The surface this nanobody covers on AMP nucleosidase from Denitratisoma oestradiolicum is formed by a strand near the start of the target chain, the neighbouring loops and parts of nearby helices.

Target sequence: MNVADAFVCLPGGIGTLDEIFNVLAGARMGLHQKKIALLDIDGFFKSLVCFLGEMVEKGFLKKRYFDELIVEQDVLRLLERIR

Starting nanobody: QVQLVESGGGLVQAGDSLRLSCAASGRTSSNHPYGWFRQALGKEREFVAVIIGTFSGTYYTDSVKGRFTISRDNAKNTVYLQMNSLKPEDTAVYYCARFAGDGVEMVRNPNELLYWGQGTQVTVSS

Predicted structure:
């Protein structure tokens, strides 16, 4: 396998956010070790990433899990980072 | 099973404009993002522009910002790239691509994320 399994999250609505939080929570709970990447087209995820950073500051999310999150606006750069 | 056919390429002079078209057929959806990519001779394929489904959110590589505009016509299942103020360094084969999904995708191979067209040549002479 040239590339490990990864979750790639595209911009979307509430159902997409439900899926995103499910995979984030699963990683934090140790249910999987897959990379998680947000394709931040047009800055779509800017506010979400900012809020996750606030969770780190307030002790609700360990910095390690936030730092491992891949955020890229260029899909080819994103694909390189999930290799 | 989606087919993407690019058209509109050609030979132009520096400073000219071109409009590329990408006609999609088969399983199409207004929710799937589309992108334009290019590959110059002897270089790796590079990202140019992307448009998100119904939000029409867009993102461009720095070298084309202000000169190129991506758009879509959902009624025609067609995505466009308007290229203004063309430069010799814009010379490349231009590829249209559609994203395989519109939500959270588990990707085992990076090539599973995008469906590619065959490409159209754009040549800008000085």
């Amino acid at each position: 396998m040239n590339v490990a399994d990864a979750f790639v999250c595209l911009p979307g609505g509430i159902g997409t956010l439900d899926e995103i939080f499910n995979v984030l929570a699963g990683a934090r709970m140790g249910l999987h070790q897959k990379k998680i990447a947000l394709l931040d087209i047009d800055g779509f995820f800017k506010s979400l990433v900012c809020f996750l950073g606030e969770m780190v500051e307030k002790g609700f999310l360990k910095k390690r899990y936030f730092d491992e999150l891949i955020v890229e606006q260029d899909v080819l750069r994103l694909l390189e980072r999930i290799r | 099973q989606v087919q993407l056919v690019e058209s509109g390429g050609g030979l132009v002079q520096a400073g000219d404009s071109l409009r590329l078209s990408c006609a999609a057929s088969g399983r199409t959806s207004s929710n799937h993002p589309y992108g334009w990519f290019r590959q110059a001779l002897g270089k790796e394929r590079e990202f140019v522009a992307v448009i998100i489904g119904t939000f029409s959110g867009t993102y461009y590589t720095d070298s084309v910002k202000g000169r190129f505009t991506i758009s879509r016509d959902n009624a025609k299942n067609t995505v466009y790239l308007q290229m203004n103020s063309l430069k010799p360094e814009d010379t490349a084969v231009y590829y249209c691509a559609r994203f395989a999904g519109d939500g959270v995708e588990m990707v085992r191979n990076p090539n599973e994320l995008l469906y590619w067209g065959q490409g159209t040549q754009v040549t800008v002479s000085s």

Residues are numbered sequentially along each chain, not by an antibody scheme. All structures and effects described here come from computation, not measurement. Each step makes substitutions in the baseline, the best binder so far, beginning with the starting nanobody.

## Step 1

Would Gly103Thr+Val107Tyr bind the target less well than the baseline?

Prediction: Yes, far less well, with no reliable pose. In the baseline, these CDR3 residues form backbone hydrogen bonds with target Leu10 and Ala6, respectively, and Val107 rests on target Val8. Larger side chains may obstruct this close pairing, though either substitution could be responsible.

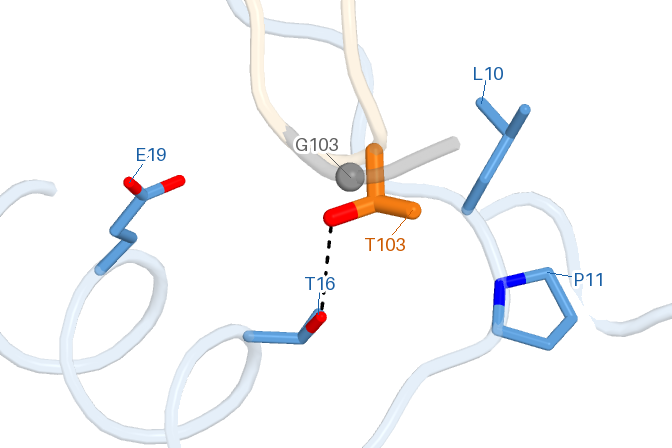
Gly103Thr near target Leu10, Pro11, Thr16 and Glu19, with old side chains gray, new ones orange and target residues blue. These views use one predicted model apiece and draw its polar contacts as dashes; the text counts only contacts that most of the models share.

## Step 2

Does Phe99Glu+Leu113Phe compromise recognition of the target?

Prediction: Yes, severely, and the complex becomes uncertain. In CDR3, Phe99 lies against target Leu10, Leu39 and Val75, and Leu113 against target Val8 and Leu79. Burying a carboxylate among such hydrocarbon side chains is costly, making glutamate the likelier cause.

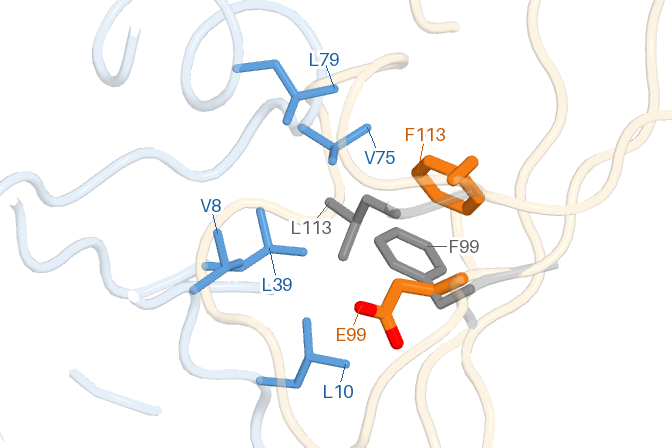
Phe99Glu+Leu113Phe, laid onto the baseline pose, with target Val8, Leu10, Leu39, Val75 and Leu79.

## Step 3

Is the effect of Val50Gly+Phe99Ile on affinity enhancing, neutral or detrimental?

Prediction: Detrimental. Glycine gives up the contact of CDR2 Val50 with target Ile41. Ile99 keeps target Leu10 but no longer reaches Leu39 or Val75. Both side chains shrink, and contacts gained elsewhere apparently fail to compensate.

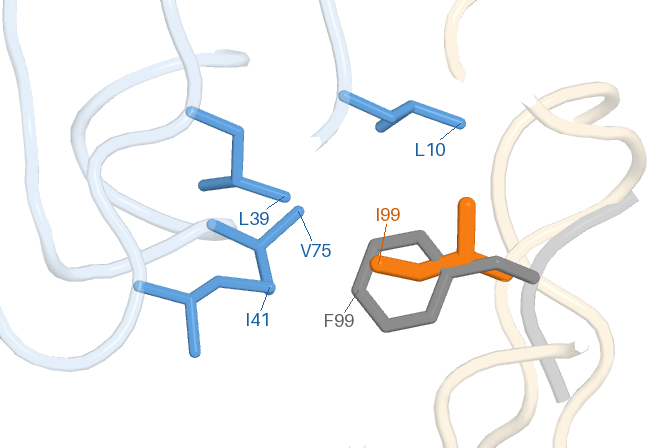
Phe99Ile with target Leu10, Leu39, Ile41 and Val75.

## Step 4

Is Gly101Ser+Asp102Ser harmful or helpful?

Prediction: Neither, apparently. Before and after, both CDR3 positions only graze target Leu10, with position 102 also brushing target Pro11 and Thr16. Small polar residues seem acceptable at this fringe, but the baseline stays.

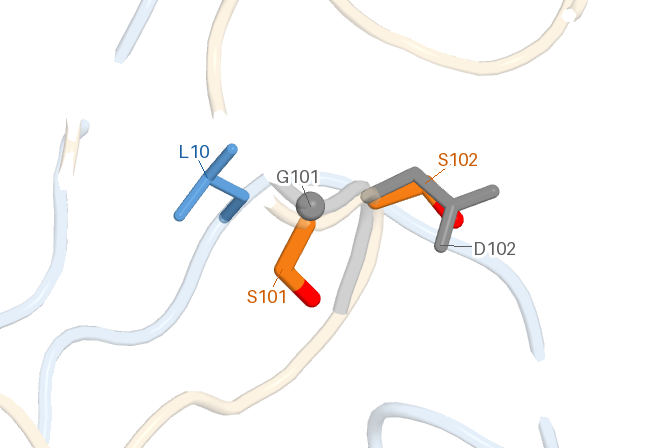
Gly101Ser+Asp102Ser beside target Leu10.

## Step 5

Would Val107Ala+Arg108Trp bind less well than the baseline?

Prediction: Yes, much less well, with no dependable placement. Alanine trims the side chain that covers target Val8, while tryptophan puts a rigid bulk where Arg108 only skims target Val3 and Asp5. Either could unsettle this end of CDR3.

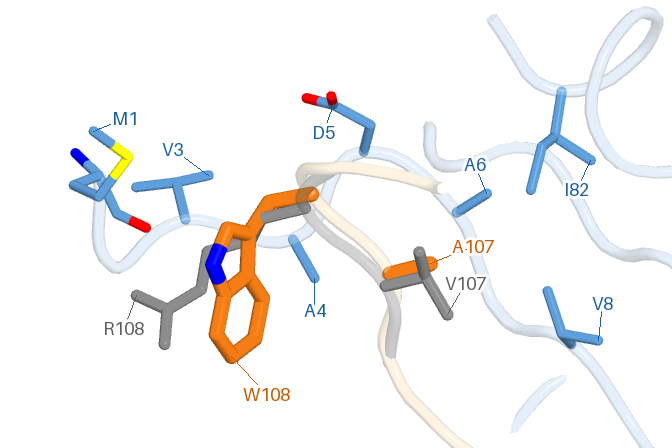
Val107Ala+Arg108Trp with target Val3, Asp5, Ala6 and Val8.

## Step 6

Does Gly57Trp+Leu113Ile compromise recognition?

Prediction: No, recognition is essentially unaffected, and the baseline stays. Ile113 meets target Val8 and Leu79 just as leucine does. In CDR2, Trp57 leans on target Ile41 and Asp42, which glycine hardly reaches, but binder Ile52 loses that same Ile41. The gains and losses may cancel.

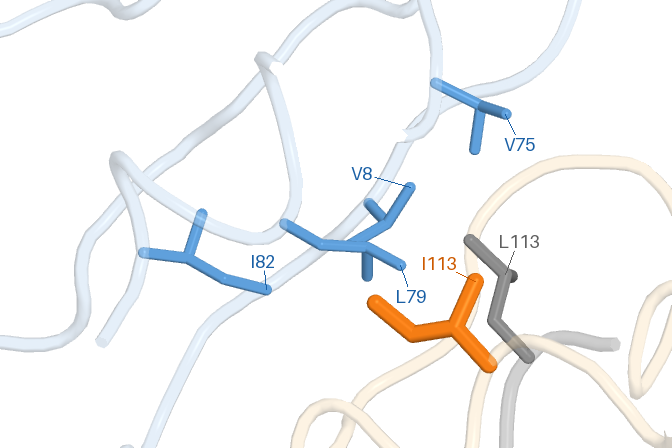
Leu113Ile with target Val8, Val75, Leu79 and Ile82.

## Step 7

How should Ile52Phe+Val107His be classed for affinity: enhancing, neutral or detrimental?

Prediction: Detrimental. Phe52 in CDR2 retains target Pro11 and Ile41, and His107 retains both the backbone bond to target Ala6 and the contact with Val8. These contacts do not explain the decline, though polar histidine may suit this spot less than valine.

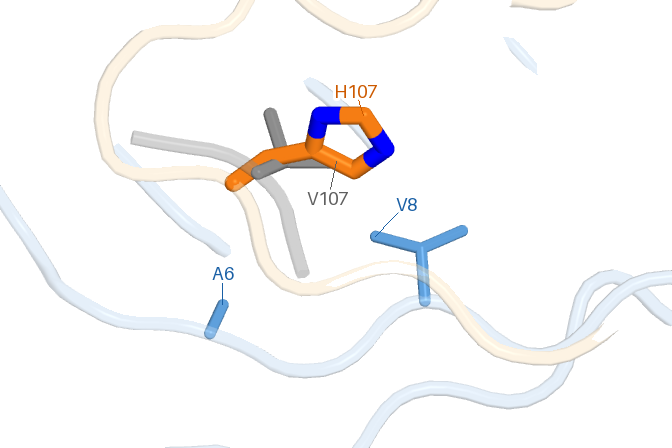
Val107His beside target Ala6 and Val8.

## Step 8

Is Tyr59Trp+Leu113Phe harmful or helpful?

Prediction: Helpful, apparently, and this becomes the baseline. Phe113 keeps target Val8 and Leu79 and adds Leu10 and Val75, suggesting that the ring fills this hydrophobic hollow more completely. Position 59 in CDR2 moves from target Gln73 to Asp42, so the credit cannot be divided. That Phe113 is accepted here points further to Glu99 as the problem in step 2.

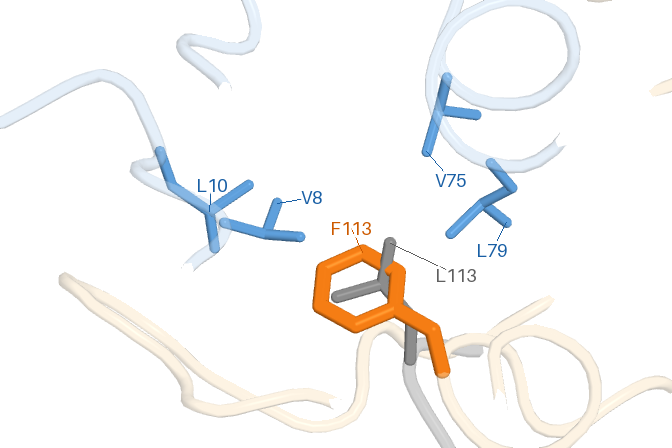
Leu113Phe with target Val8, Leu10, Val75 and Leu79.

## Step 9

Would Phe55Val+Arg108Lys bind less well than the baseline?

Prediction: No, about as well, so neither is kept. Val55 in CDR2 loses the ring's contact with target Gly12. Lys108 stays near target Val3, Ala4 and Asp5 but lacks the backbone bond to Ala4 that Arg108 makes in this baseline. Both interactions appear dispensable.

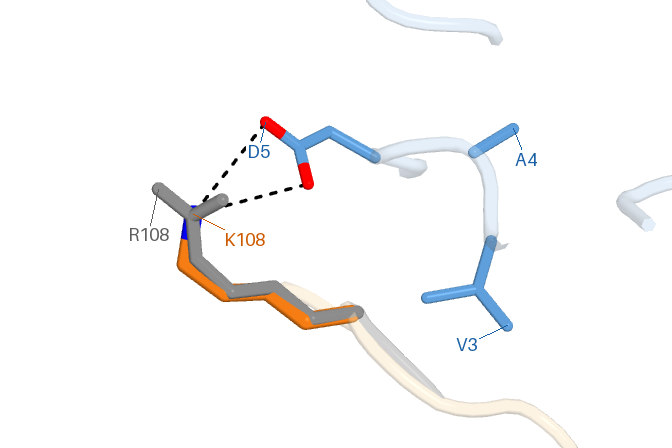
Arg108Lys beside target Val3, Ala4 and Asp5.

## Step 10

Does Phe99Arg+Gly103Ala+Arg108Met compromise recognition?

Prediction: Yes, drastically, leaving no trustworthy pose. Arg99 brings a charge to the site lined by target Leu10, Leu39 and Val75, and Ala103 adds a methyl group where the backbone meets Leu10. Both echo earlier setbacks, although Met108, at the position bonded to target Ala4, cannot be cleared.

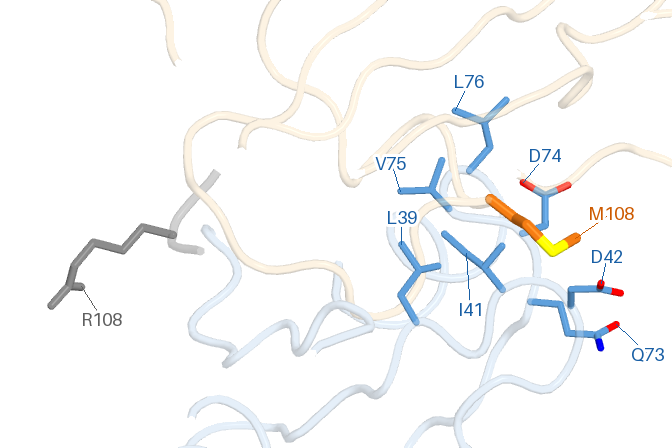
Arg108Met, laid onto the baseline pose, with target Leu39, Ile41, Asp42, Val75 and Leu76.

## Step 11

Classify the effect of Phe55His+Arg108His on affinity: enhancing, neutral or detrimental?

Prediction: Neutral, and the baseline stays. His55 lets go of target Gly12. His108 preserves the backbone bond to target Ala4 and adds a hydrogen bond to Asp5. A polar bond at the rim may gain little because water competes for it.

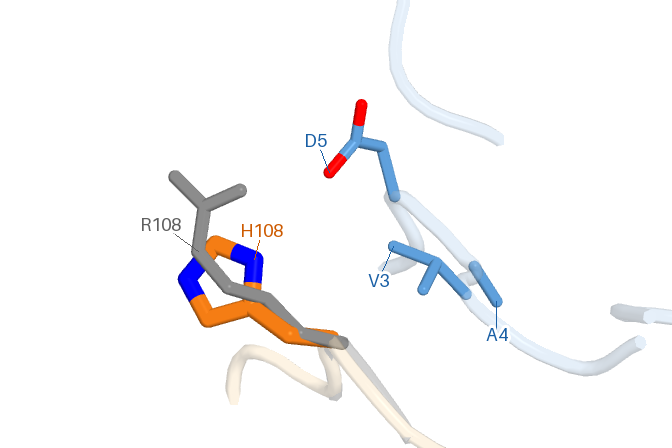
Arg108His beside target Val3, Ala4 and Asp5.

## Step 12

Is Phe55Val+Glu105Asp+Phe113Asn harmful or helpful?

Prediction: Very harmful, apparently, with no settled binding mode. Val55 is tolerated in step 9, which directs suspicion to the others. Asn113 replaces the ring spanning target Val8, Leu10, Val75 and Leu79 with a small polar amide. Aspartate, which is poorly suited to strands, may also weaken the backbone pairing of CDR3 position 105 with target Val8.

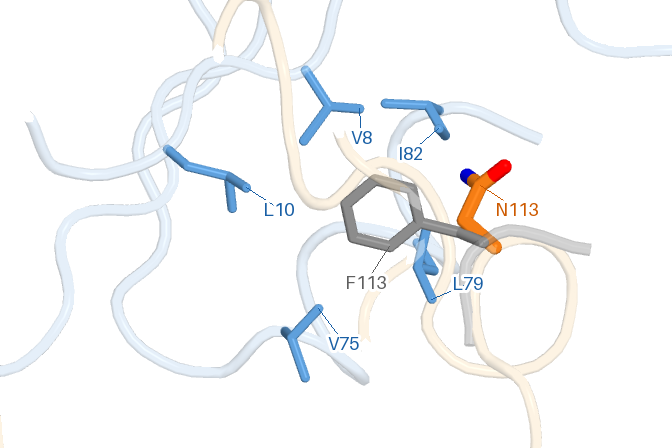
Phe113Asn, laid onto the baseline pose, with target Val8, Leu10, Val75 and Leu79.

## Step 13

Would Phe55His+Phe99Tyr bind less well than the baseline?

Prediction: No, it would bind better, and both substitutions carry forward. Tyr99 keeps the ring's contacts with target Leu10, Leu39 and Val75, while His55 again leaves target Gly12. Binder Pro33 gains target Ile41, and binder Leu114 gains target Val75. Since His55 belongs to a neutral pair in step 11, tyrosine is the likelier contributor, though no hydrogen bond from its hydroxyl explains the gain.

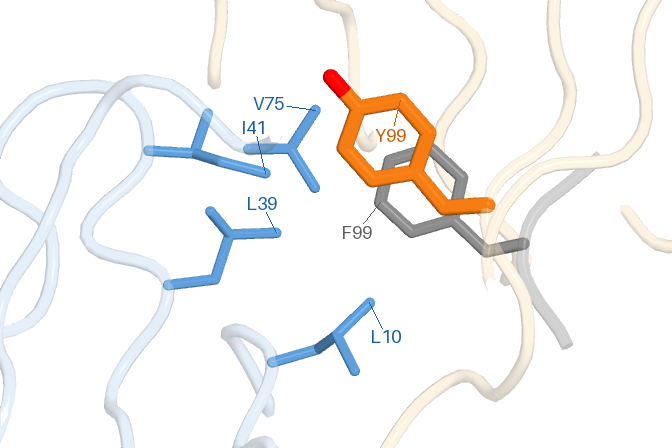
Phe99Tyr with target Leu10, Leu39, Ile41 and Val75.

## Step 14

Does Thr58Ser+Phe113Asp compromise recognition?

Prediction: Yes, badly, and the binder cannot be placed with confidence. Thr58 in CDR2 only brushes target Asp42, so serine is a mild change. Asp113 is the more plausible cause, since it removes the ring and offers a charge to the hydrophobic hollow around target Val8 and Leu79.

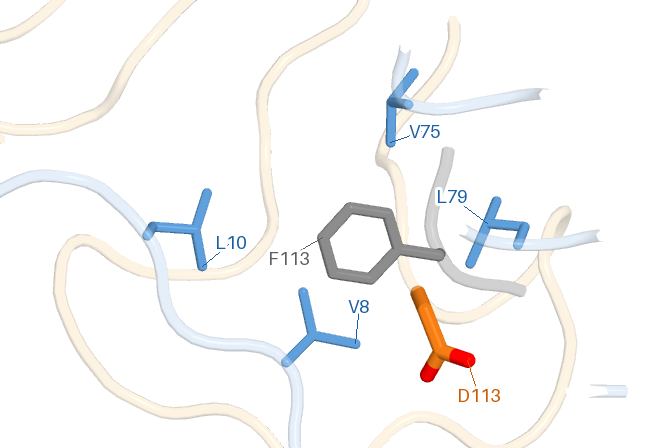
Phe113Asp with target Val8, Leu10, Val75 and Leu79.

## Step 15

Is Tyr99Phe+Met106Pro+Val107Ile enhancing, neutral or detrimental for affinity?

Prediction: Detrimental. Phe99 here holds target Leu10 but loses Leu39 and Val75. Pro106 in CDR3 keeps target Phe7 and drops methionine's contact with Lys34. Ile107 preserves valine's contacts and adds a backbone bond to target Asp5. Undoing Tyr99 may outweigh that addition, but the three effects are not separated.

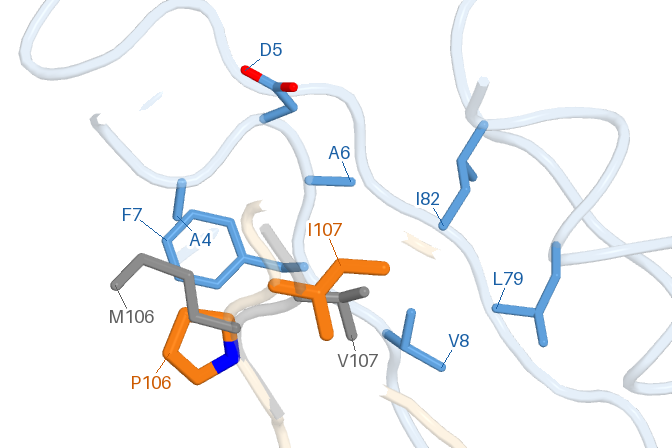
Met106Pro+Val107Ile with target Asp5, Ala6, Phe7, Val8 and Ile82.

## Step 16

Is Val104His+Arg108His harmful or helpful?

Prediction: Strongly harmful, apparently, with no credible pose. In CDR3, Val104 nestles among target Phe7, Cys9, Glu19 and Ile20, and its backbone bonds to Glu19. A larger, polar ring probably fits this pocket poorly. His108 is less suspect, as it lies at the rim near target Ala4 and is tolerated in step 11.

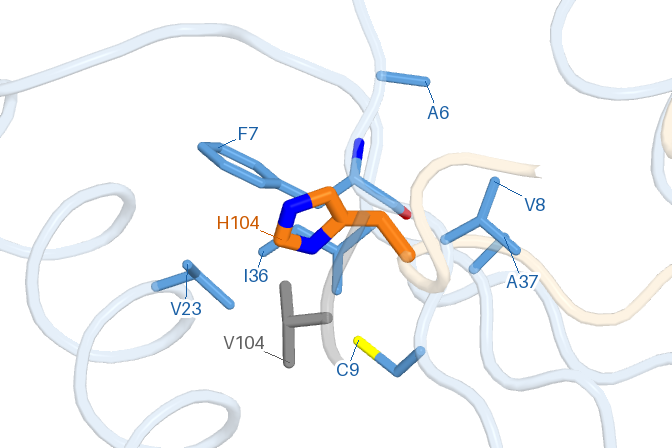
Val104His, laid onto the baseline pose, with target Ala6, Phe7, Val8, Cys9 and Val23.

## Step 17

Would Trp59Tyr+Glu105Ile+Met106Pro bind less well than the baseline?

Prediction: No, it would bind better, and it becomes the baseline. Ile105 keeps the backbone bond to target Val8 and adds a contact with Leu10, plausibly because isoleucine is both hydrophobic and well suited to strands. Tyr59 trades target Gln73 and Asp74 for Ile41 while keeping Asp42, which now forms a salt bridge with binder framework Lys65. Pro106 again keeps target Phe7 and loses Lys34, so proline need not be the cause of the decline in step 15. No one substitution can claim the gain.

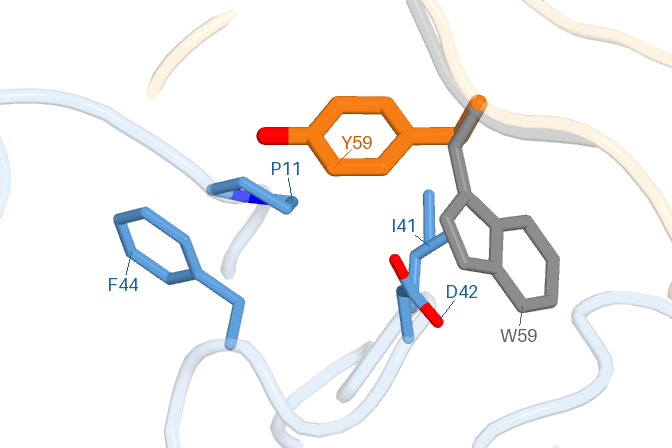
Trp59Tyr, the old binder laid onto the new pose, with target Pro11, Ile41, Asp42 and Phe44.

## Step 18

Does Tyr99Gly+Val104Ala compromise recognition?

Prediction: Yes, profoundly, and no convincing complex remains. Ala104 probably underfills the pocket formed by target Phe7, Cys9, Glu19 and Ile20. Tyr99 only grazes target Leu39 and Val75 in this baseline, but replacing its ring with glycine could also loosen CDR3. The baseline stays.

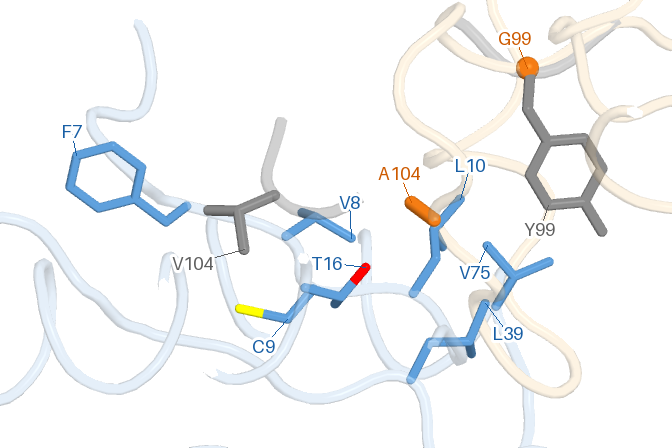
Tyr99Gly+Val104Ala, laid onto the baseline pose, with target Phe7, Cys9, Leu10, Leu39 and Val75.

## What the target favors

The best design comes from step 17 and is predicted to bind far better than the start, with a confidently modelled interface. It carries Phe55His+Phe99Tyr+Glu105Ile+Met106Pro+Leu113Phe, while position 59 is back to tyrosine.

Final nanobody: QVQLVESGGGLVQAGDSLRLSCAASGRTSSNHPYGWFRQALGKEREFVAVIIGTHSGTYYTDSVKGRFTISRDNAKNTVYLQMNSLKPEDTAVYYCARYAGDGVIPVRNPNEFLYWGQGTQVTVSS

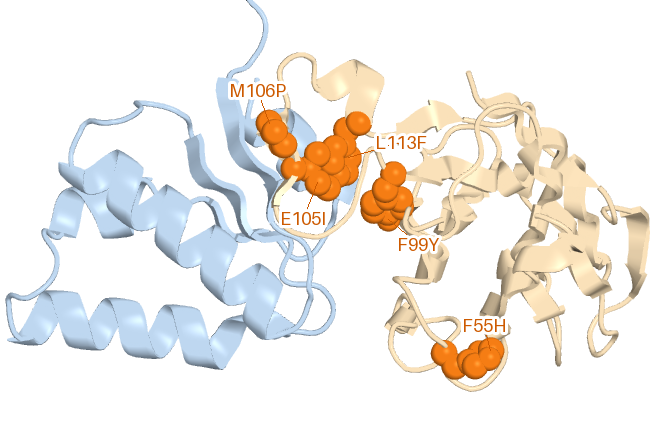
The whole final complex, with the target pale blue, the binder pale orange and side chains that differ from the start as orange spheres.

The predictions favor a CDR3 that runs along the target's early strand, with the backbones of binder residues 103, 105, 107 and 108 bonded to target Leu10, Val8, Ala6 and Ala4. The preferred side chains along it are glycine at 103, a compact hydrophobic valine at 104 and valine at 107. Ile105 and Pro106, which cover target Leu10 and Phe7, are favored as part of a combination.

Beside this strand, the predictions favor aromatic rings at binder positions 99 and 113, with Tyr99 near target Leu39 and Val75, and Phe113 against target Val8, Val75 and Leu79. Binder Phe37, Pro110, Leu114 and Trp116 extend the hydrophobic cover over the target's last helix, while binder Tyr59 and Lys65 engage target Asp42. Binder positions 55, 57, 101 and 102 appear more forgiving, and 108 accepts lysine or histidine.

Because substitutions always come in groups, the cautions are inferences. The predictions argue against charge or a much smaller residue at binder position 99, small polar or acidic residues at 113, any added side chain at 103, and swapping the valines at 104 and 107 for alanine or a bulky ring.